The binder covered a largely helical surface of the cell division cycle protein 27 homolog from Tylenchina, in a sequence that may represent one domain of the protein. Small hydrophobic and aromatic side chains made up much of this surface, with charged groups among and around them. All structures and binding effects described here were computed, not measured.

Target sequence: MARVYGTTSVEEALGYLRKVSAVNPNDPFTLHAIGRQLYAISEYEDARSYFQKAEDVKNGFSASNLYYLGSCLHKTGNIEDAAECLKKALMLPARNTVDHKGKASARKLLVGIGVCEDEIAAIEHVDSKYETKSSKRT

Starting binder, a 67-residue minibinder: SRLEAMAARLEALRELIELLESAKRSGEMDPEDADETLQMVRTMYINGRASFRAALREARRRRRRRQ

In silico complex, binder last:
């Protein structure tokens, strides 16, 4: 069944994730995971909807979720909304390595959009355990 | 029941973990994306199991332990 990378595996993963979601439809982590599968196959509008639902259920639960939401907005041409969302991602503490990577990606995308690095530095939440990363890797 | 629903959710999460591990191993999924997704789903599984154990404990306490 799952022979073709990205399509068949995504359909199977979505099947299990929908079963998980049916038990708890307002679990922001499940909603985010669904969004990630759709994002992987470039279904950015549908992915955006799931990342948005996840944020709506529990505001600020995941900097990674806000990064992916902002990335979807950017990919669908909503540059101003993307920048706002990516800044929100940077204002959150990184709760795990996935959040840390998400914040790094958000930073990079904001620079690519043309947001000044001084503005980025002014708004970003300082993650003391991740701030030492400028001298070492995680 | 709620306990049955929690168990069904855990089973679906277990199946998903196996699928993602297999897809990563075979190269059918981007390994970095697979790792990030696995981290999230394993966390959901661990937390779900903790919630399930708590619900079982609560159900045992309520079954005629009203003082």
């Amino acid at each position: 069944m799952a022979r073709v990378y990205g399509t068949t595996s995504v359909e199977e993963a979505l099947g299990y994730l929908r079963k998980v979601s049916a038990v708890n439809p307002n679990d922001p982590f499940t909603l985010h995971a669904i969004g990630r599968q759709l994002y992987a196959i470039s279904e950015y509008e549908d992915a955006r909807s799931y990342f948005q639902k996840a944020e709506d259920v529990k505001n600020g639960f995941s900097a990674s979720n806000l990064y992916y939401l902002g990335s979807c907005l950017h990919k669908t041409g909503n540059i101003e909304d993307a920048a706002e969302c990516l800044k929100k991602a940077l204002m959150l503490p990184a709760r795990n390595t996935v959040d840390h990577k998400g914040k790094a990606s958000a930073r990079k995308l904001l620079v690519g959009i043309g947001v000044c690095e001084d503005e980025i530095a002014a708004i970003e939440h300082v993650d003391s355990k991740y701030e030492t990363k400028s001298s070492k890797r995680t | 029941s709620r306990l049955e629903a929690m168990a069904a959710r855990l089973e679906a999460l277990r199946e998903l973990i196996e699928l993602l591990e297999s897809a990563k191993r075979s190269g059918e999924m981007d390994p970095e994306d697979a790792d990030e997704t696995l981290q999230m789903v394993r966390t959901m599984y661990i937390n779900g199991r903790a919630s399930f154990r708590a619900a079982l404990r609560e159900a045992r306490r309520r079954r005629r332990r009203r003082q």

The binder's first helix lay along target residues E12 to V23, and its R9 formed a salt bridge with target D27. Its second helix met target F29, T30, H32 and R36 and reached T97, V98 and K101. Each step edited the binder and was compared with the parent sequence, the best design up to that point.

## Step 1: A5Y and E15D

The pair A5Y and E15D scored far below the parent sequence. In the first helix, A5 had only grazed target V23, while E15 had rested against target Y16. The variant could not be placed reliably, so its contacts were unknown. A bulky ring at the interface edge or a shorter reach toward Y16 could have been responsible.

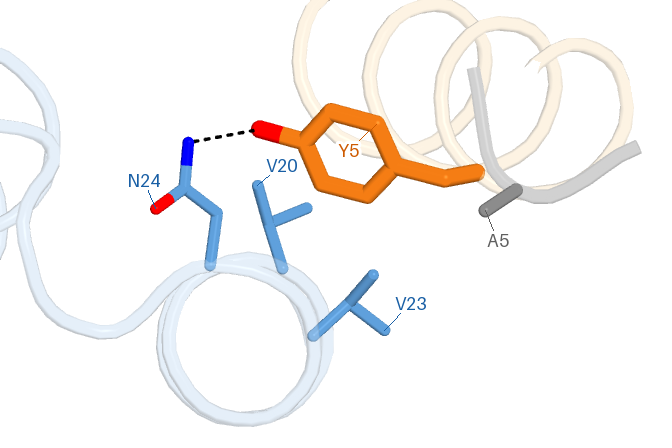
A5Y near target V20, V23 and N24, with the old side chain in gray, the new one in orange and target residues in blue. Throughout, dashed lines are the polar contacts of just the one model drawn; the description keeps to bonds found in a majority of the models.

## Step 2: L13I, D35E and Q67A

Together, L13I, D35E and Q67A were predicted to be strongly damaging. I13 met target V20 as the leucine had, and neither position 35 in the second helix nor the terminal position 67 engaged the target steadily before or after. Binder M40 and T43 even gained contact with target F29. The contacts did not explain the loss.

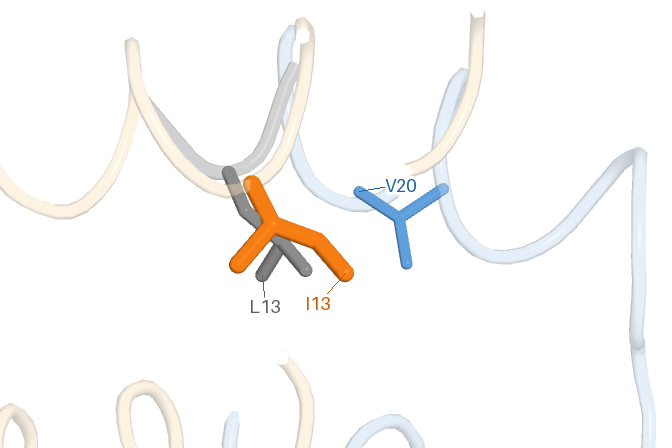
L13I beside target V20.

## Step 3: E28M, Q39F and M40Q

A variant carrying E28M, Q39F and M40Q scored well below the parent sequence and adopted a different pose. Loop residue 28 moved from the fringe of the target's N-terminal segment to target F29, K58, F61 and R95. F39 lost the glutamine's hydrogen bond to target T97 and its contact with V98. Q40 left target H32 and R36 for Y16 and V20, hydrogen bonding to Y16. Exchanging polar and nonpolar groups may have undermined the original fit.

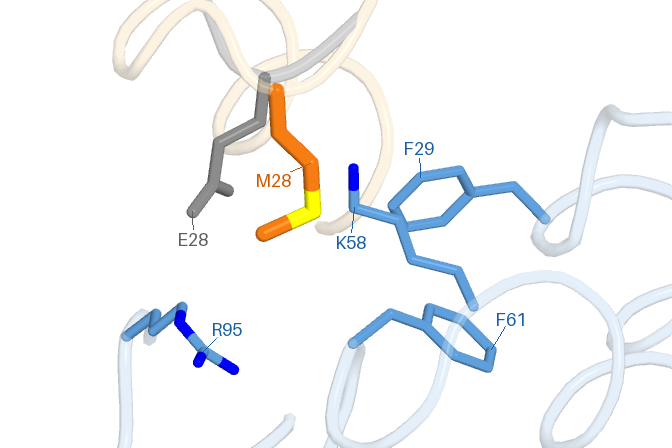
E28M with target F29, K58, F61 and R95, the old binder superimposed on the new pose.

## Step 4: M40L and T43I

Combining M40L with T43I was predicted to be advantageous. In the second helix, M40 had lain against target H32 and R36, whereas L40 settled against F29 and A33, a nonpolar patch that plausibly suited a compact, branched side chain. Position 43 had no steady target contact as either residue. Their separate contributions were not resolved, and both edits entered the parent sequence.

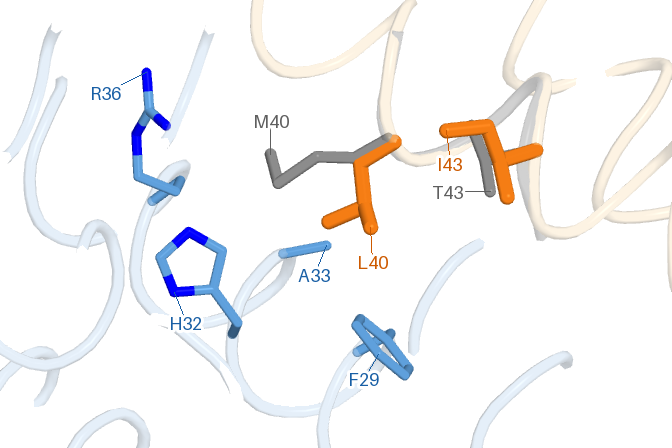
M40L and T43I near target F29, H32, A33 and R36.

## Step 5: R9A and E15V

With R9A and E15V, the design fell far below the parent sequence in score. A9 still touched target V20 but lost the arginine's contact with V23 and its salt bridge to D27. V15 remained against target Y16, which gained binder A12 as a partner and lost binder L16. The missing charge pair was a likely cause, although E15V may have contributed.

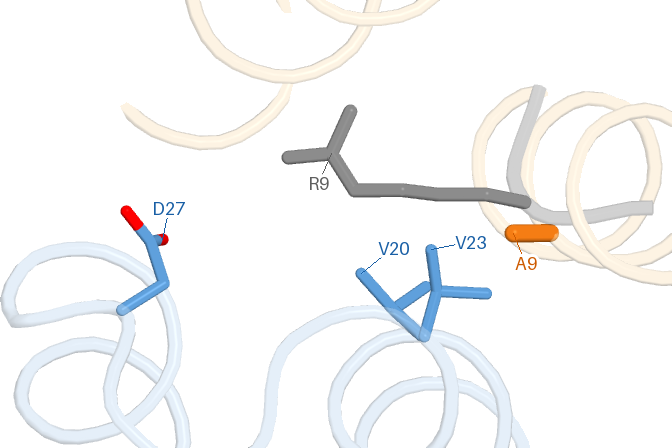
R9A with target V20, V23 and D27.

## Step 6: D33L, E36D and M44I

The second-helix edits D33L, E36D and M44I scored above the parent sequence. D33 had formed a salt bridge with target R36, while L33 lay against R36 and Q37. D36 kept the glutamate's salt bridges to target R36 and K101, and I44 kept the methionine's contacts with F29 and T30. Binder M29 gained target S9 and V10, and binder P31 gained Y5, although L40 lost F29.

One acidic residue may have sufficed for target R36, freeing position 33 to cover nearby side-chain carbon. All three edits were carried forward as a group.

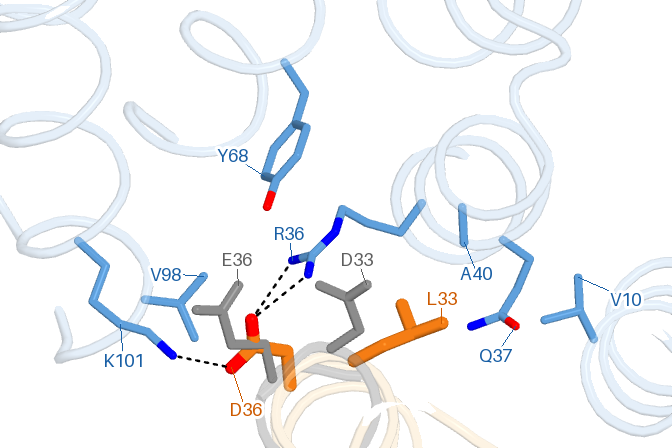
E36D and D33L amid target residues including R36, Q37, A40, V98 and K101.

## Step 7: L16I, L20V and L33D

Introducing L16I, L20V and L33D was predicted to be severely damaging, and no dependable pose emerged. L16 had nestled among target A13, Y16 and L17, L20 had brushed A13, and L33 had covered R36 and Q37. Isoleucine and valine branch close to the backbone and may have fitted the first helix less well. The return to aspartate at position 33 also undid part of step 6.

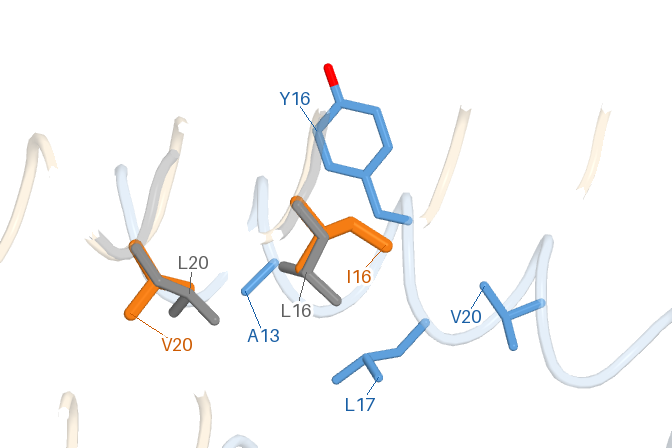
L16I and L20V near target A13, Y16, L17 and V20, the variant superimposed on the earlier design's pose.

## Step 8: L20A and D36K

L20A with D36K scored far below the parent sequence. The pose changed, and neither new residue held a steady target contact. Lysine put a positive charge where aspartate had paired with target R36 and K101, making repulsion a plausible explanation. L20 had only skimmed target A13, but shortening it may have loosened the binder's own helix packing.

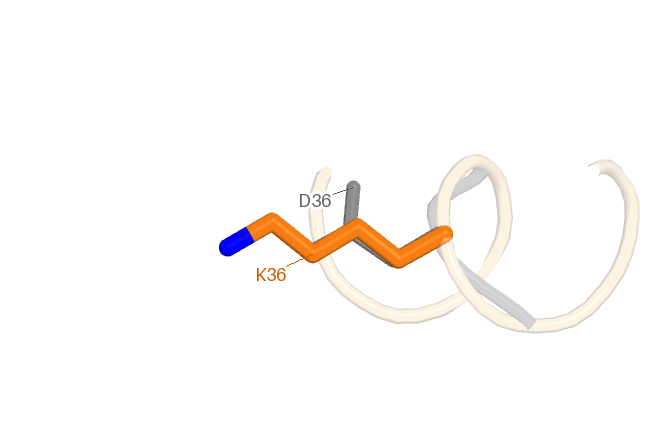
D36K, the old binder superimposed on the new pose, with no target residue near enough to be drawn.

## Step 9: A5S and L16N

The edits A5S and L16N were predicted to be highly damaging. In an altered pose, position 5 traded a faint contact with target V23 for equally faint ones with A40 and I41. Position 16 left target A13, Y16 and L17 and met A33. A polar amide probably suited the leucine's hydrophobic site poorly, though A5S was not tested separately.

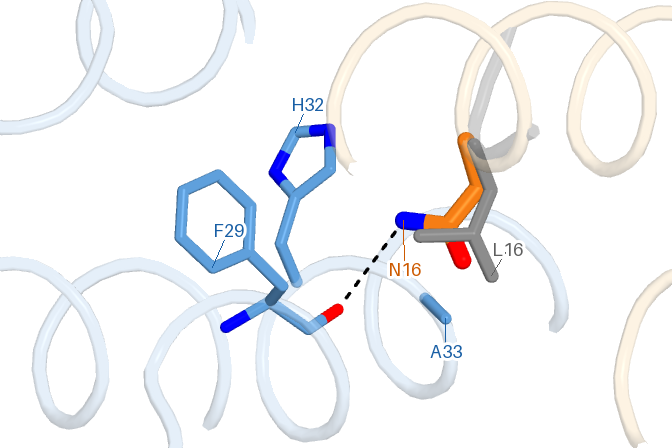
L16N with target F29, H32 and A33, the old binder superimposed on the new pose.

## Step 10: L13F and E28A

Pairing L13F with E28A put the score far below that of the parent sequence. L13 had rested on target V20, and E28 in the loop had hydrogen bonded to target S9. The variant's position on the target was uncertain. Crowding by the ring and loss of the hydrogen bond were both possible causes.

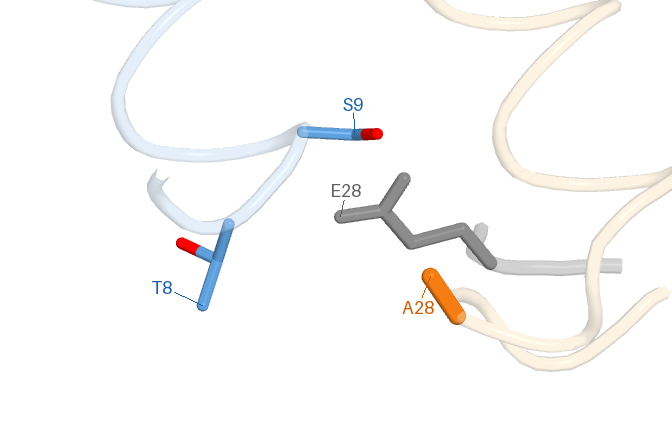
E28A near target T8 and S9.

## Step 11: D36L and I44V

D36L and I44V were predicted to be tolerated, scoring about level with the parent sequence, which was retained. The binder nevertheless sat differently. L36 lacked the salt bridges to target R36 and K101 and only grazed V20, while position 44 moved from target F29 and T30 to V10. The similar score therefore did not show that those salt bridges were dispensable in the original pose.

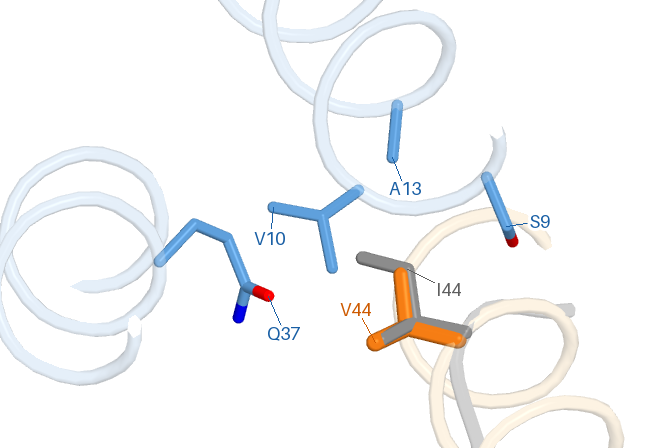
I44V with target S9, V10, A13 and Q37, the old binder superimposed on the new pose.

## Step 12: L13Y and T37N

The combination of L13Y and T37N scored far below the parent sequence and gave no trustworthy placement. L13 had contacted target V20, and T37 in the second helix had hydrogen bonded to target Q37. As in step 10, an aromatic residue at position 13 accompanied a large loss, suggesting limited room there. Asparagine may also have disturbed the hydrogen bond.

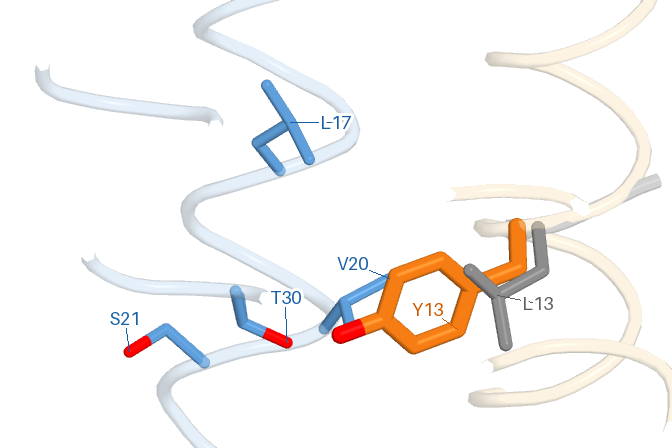
L13Y near target L17, V20, S21 and T30, the variant superimposed on the earlier design's pose.

## Step 13: A12T and L13I

A12T together with L13I was predicted to be advantageous. A12 had made only glancing contact with target Y16 and V20, whereas the larger T12 sat against Y16, K19 and V20, apparently filling a shallow gap. I13 preserved the contact with V20. Both edits joined the parent sequence. L13I had also been part of the large loss in step 2, so its effect either depended on context or was outweighed by the accompanying edits.

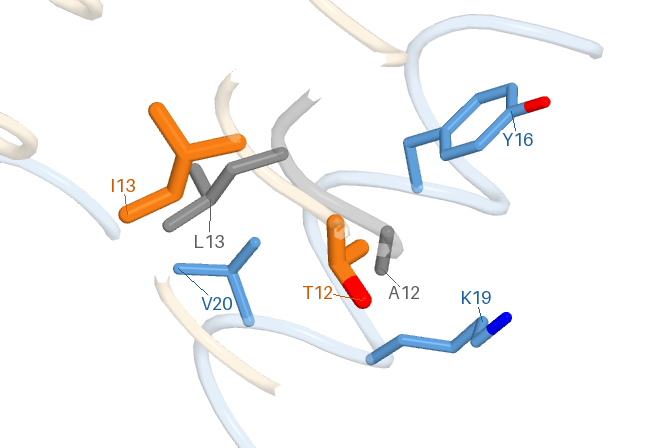
A12T and L13I beside target Y16, K19 and V20.

## Step 14: E28A and D35E

The variant with E28A and D35E scored about the same as the parent sequence and was not carried forward. A28 lost the hydrogen bond to target S9 and only brushed Y5, G6 and S9. Position 35 still had no steady target partner. The hydrogen bond thus appeared expendable, pointing to L13F as the likelier problem in step 10, although the parent sequence had since changed.

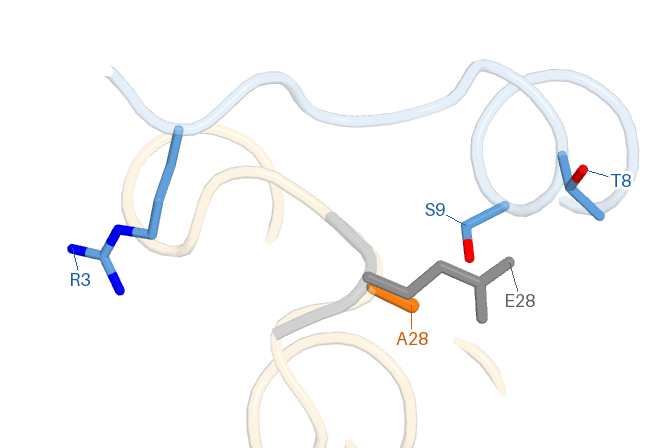
E28A near target R3, T8 and S9.

## Step 15: L20R and Q39T

L20R and Q39T were jointly predicted to be very damaging, and the complex could not be modelled with confidence. L20 had lightly touched target A13, while Q39 had lain against target V98 and hydrogen bonded to its backbone. Threonine was probably too short to keep that bond, and arginine brought a long, charged side chain to a previously nonpolar position.

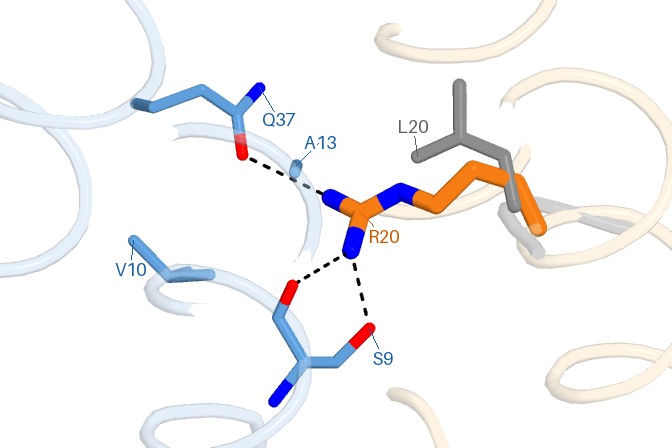
L20R near target S9, V10, A13 and Q37.

## Step 16: P31N, E32R and L40Q

The second-helix edits P31N, E32R and L40Q scored far below the parent sequence. In a changed pose, N31 lost the proline's contact with target Y5, and R32 lost the glutamate's salt bridge to K101. Q40 left target H32 and A33 for Y16, echoing step 3. Charge reversal beside a lysine and a polar group at position 40 could each have displaced the binder.

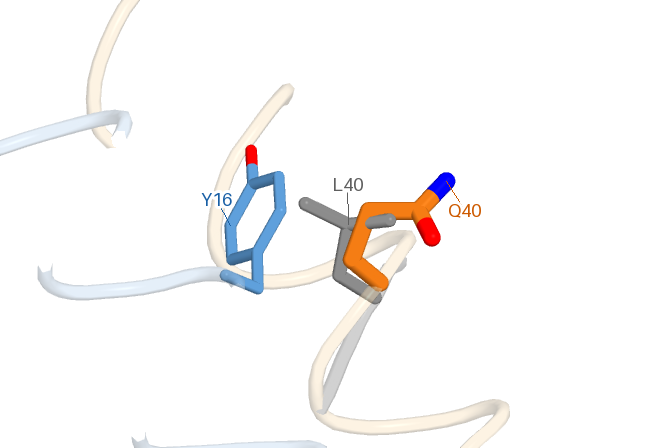
L40Q with target Y16, the old binder superimposed on the new pose.

## Final design and interface preferences

The best design came from step 13 and carried A12T, L13I, D33L, E36D, M40L, T43I and M44I. It scored far above the starting binder, and its interface was predicted with confidence.

Final sequence: SRLEAMAARLETIRELIELLESAKRSGEMDPELADDTLQLVRIIYINGRASFRAALREARRRRRRRQ

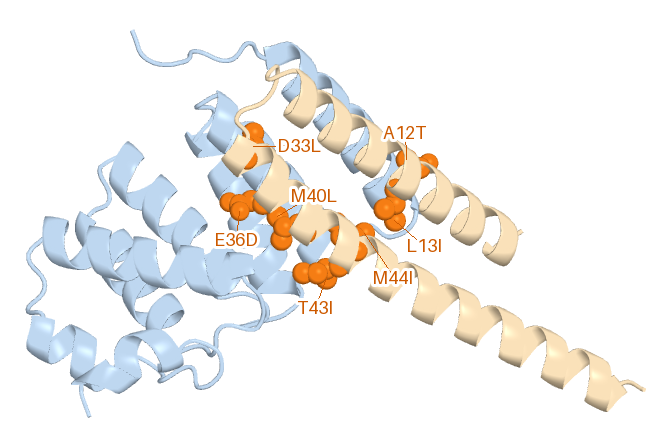
The whole final complex, with the target in pale blue, the binder in pale orange and side chains that differ from the start as orange spheres.

Because edits were made in groups, preferences at single positions remained inferences. On the first helix, the predictions favored leucines at 16 and 19 against the target surface around A13 and Y16, with E15 alongside Y16. They also favored threonine at 12, an aliphatic residue at 13 against target V20, and arginine at 9 to reach target D27.

On the second helix, the predictions favored branched hydrophobic residues: L33 against target A40, L40 against H32 and A33, and I43 and I44 against F29. Acidic residues at 32 and 36 complemented target K101 and R36, while T37 and Q39 supplied hydrogen bonds to target Q37 and the V98 backbone. Binder residues 29 to 31 covered target Y5, S9 and V10, whereas positions 28 and 35 appeared more permissive.

The predictions argued against aromatic residues at 13, polar amides at 16 or 40, positive charge at 32 or 36, and removal of R9. Every variant that replaced A5, E15, L16, L20 or Q39 also scored far lower, so the predictions favored keeping them, even though A5 and L20 made little contact with the target.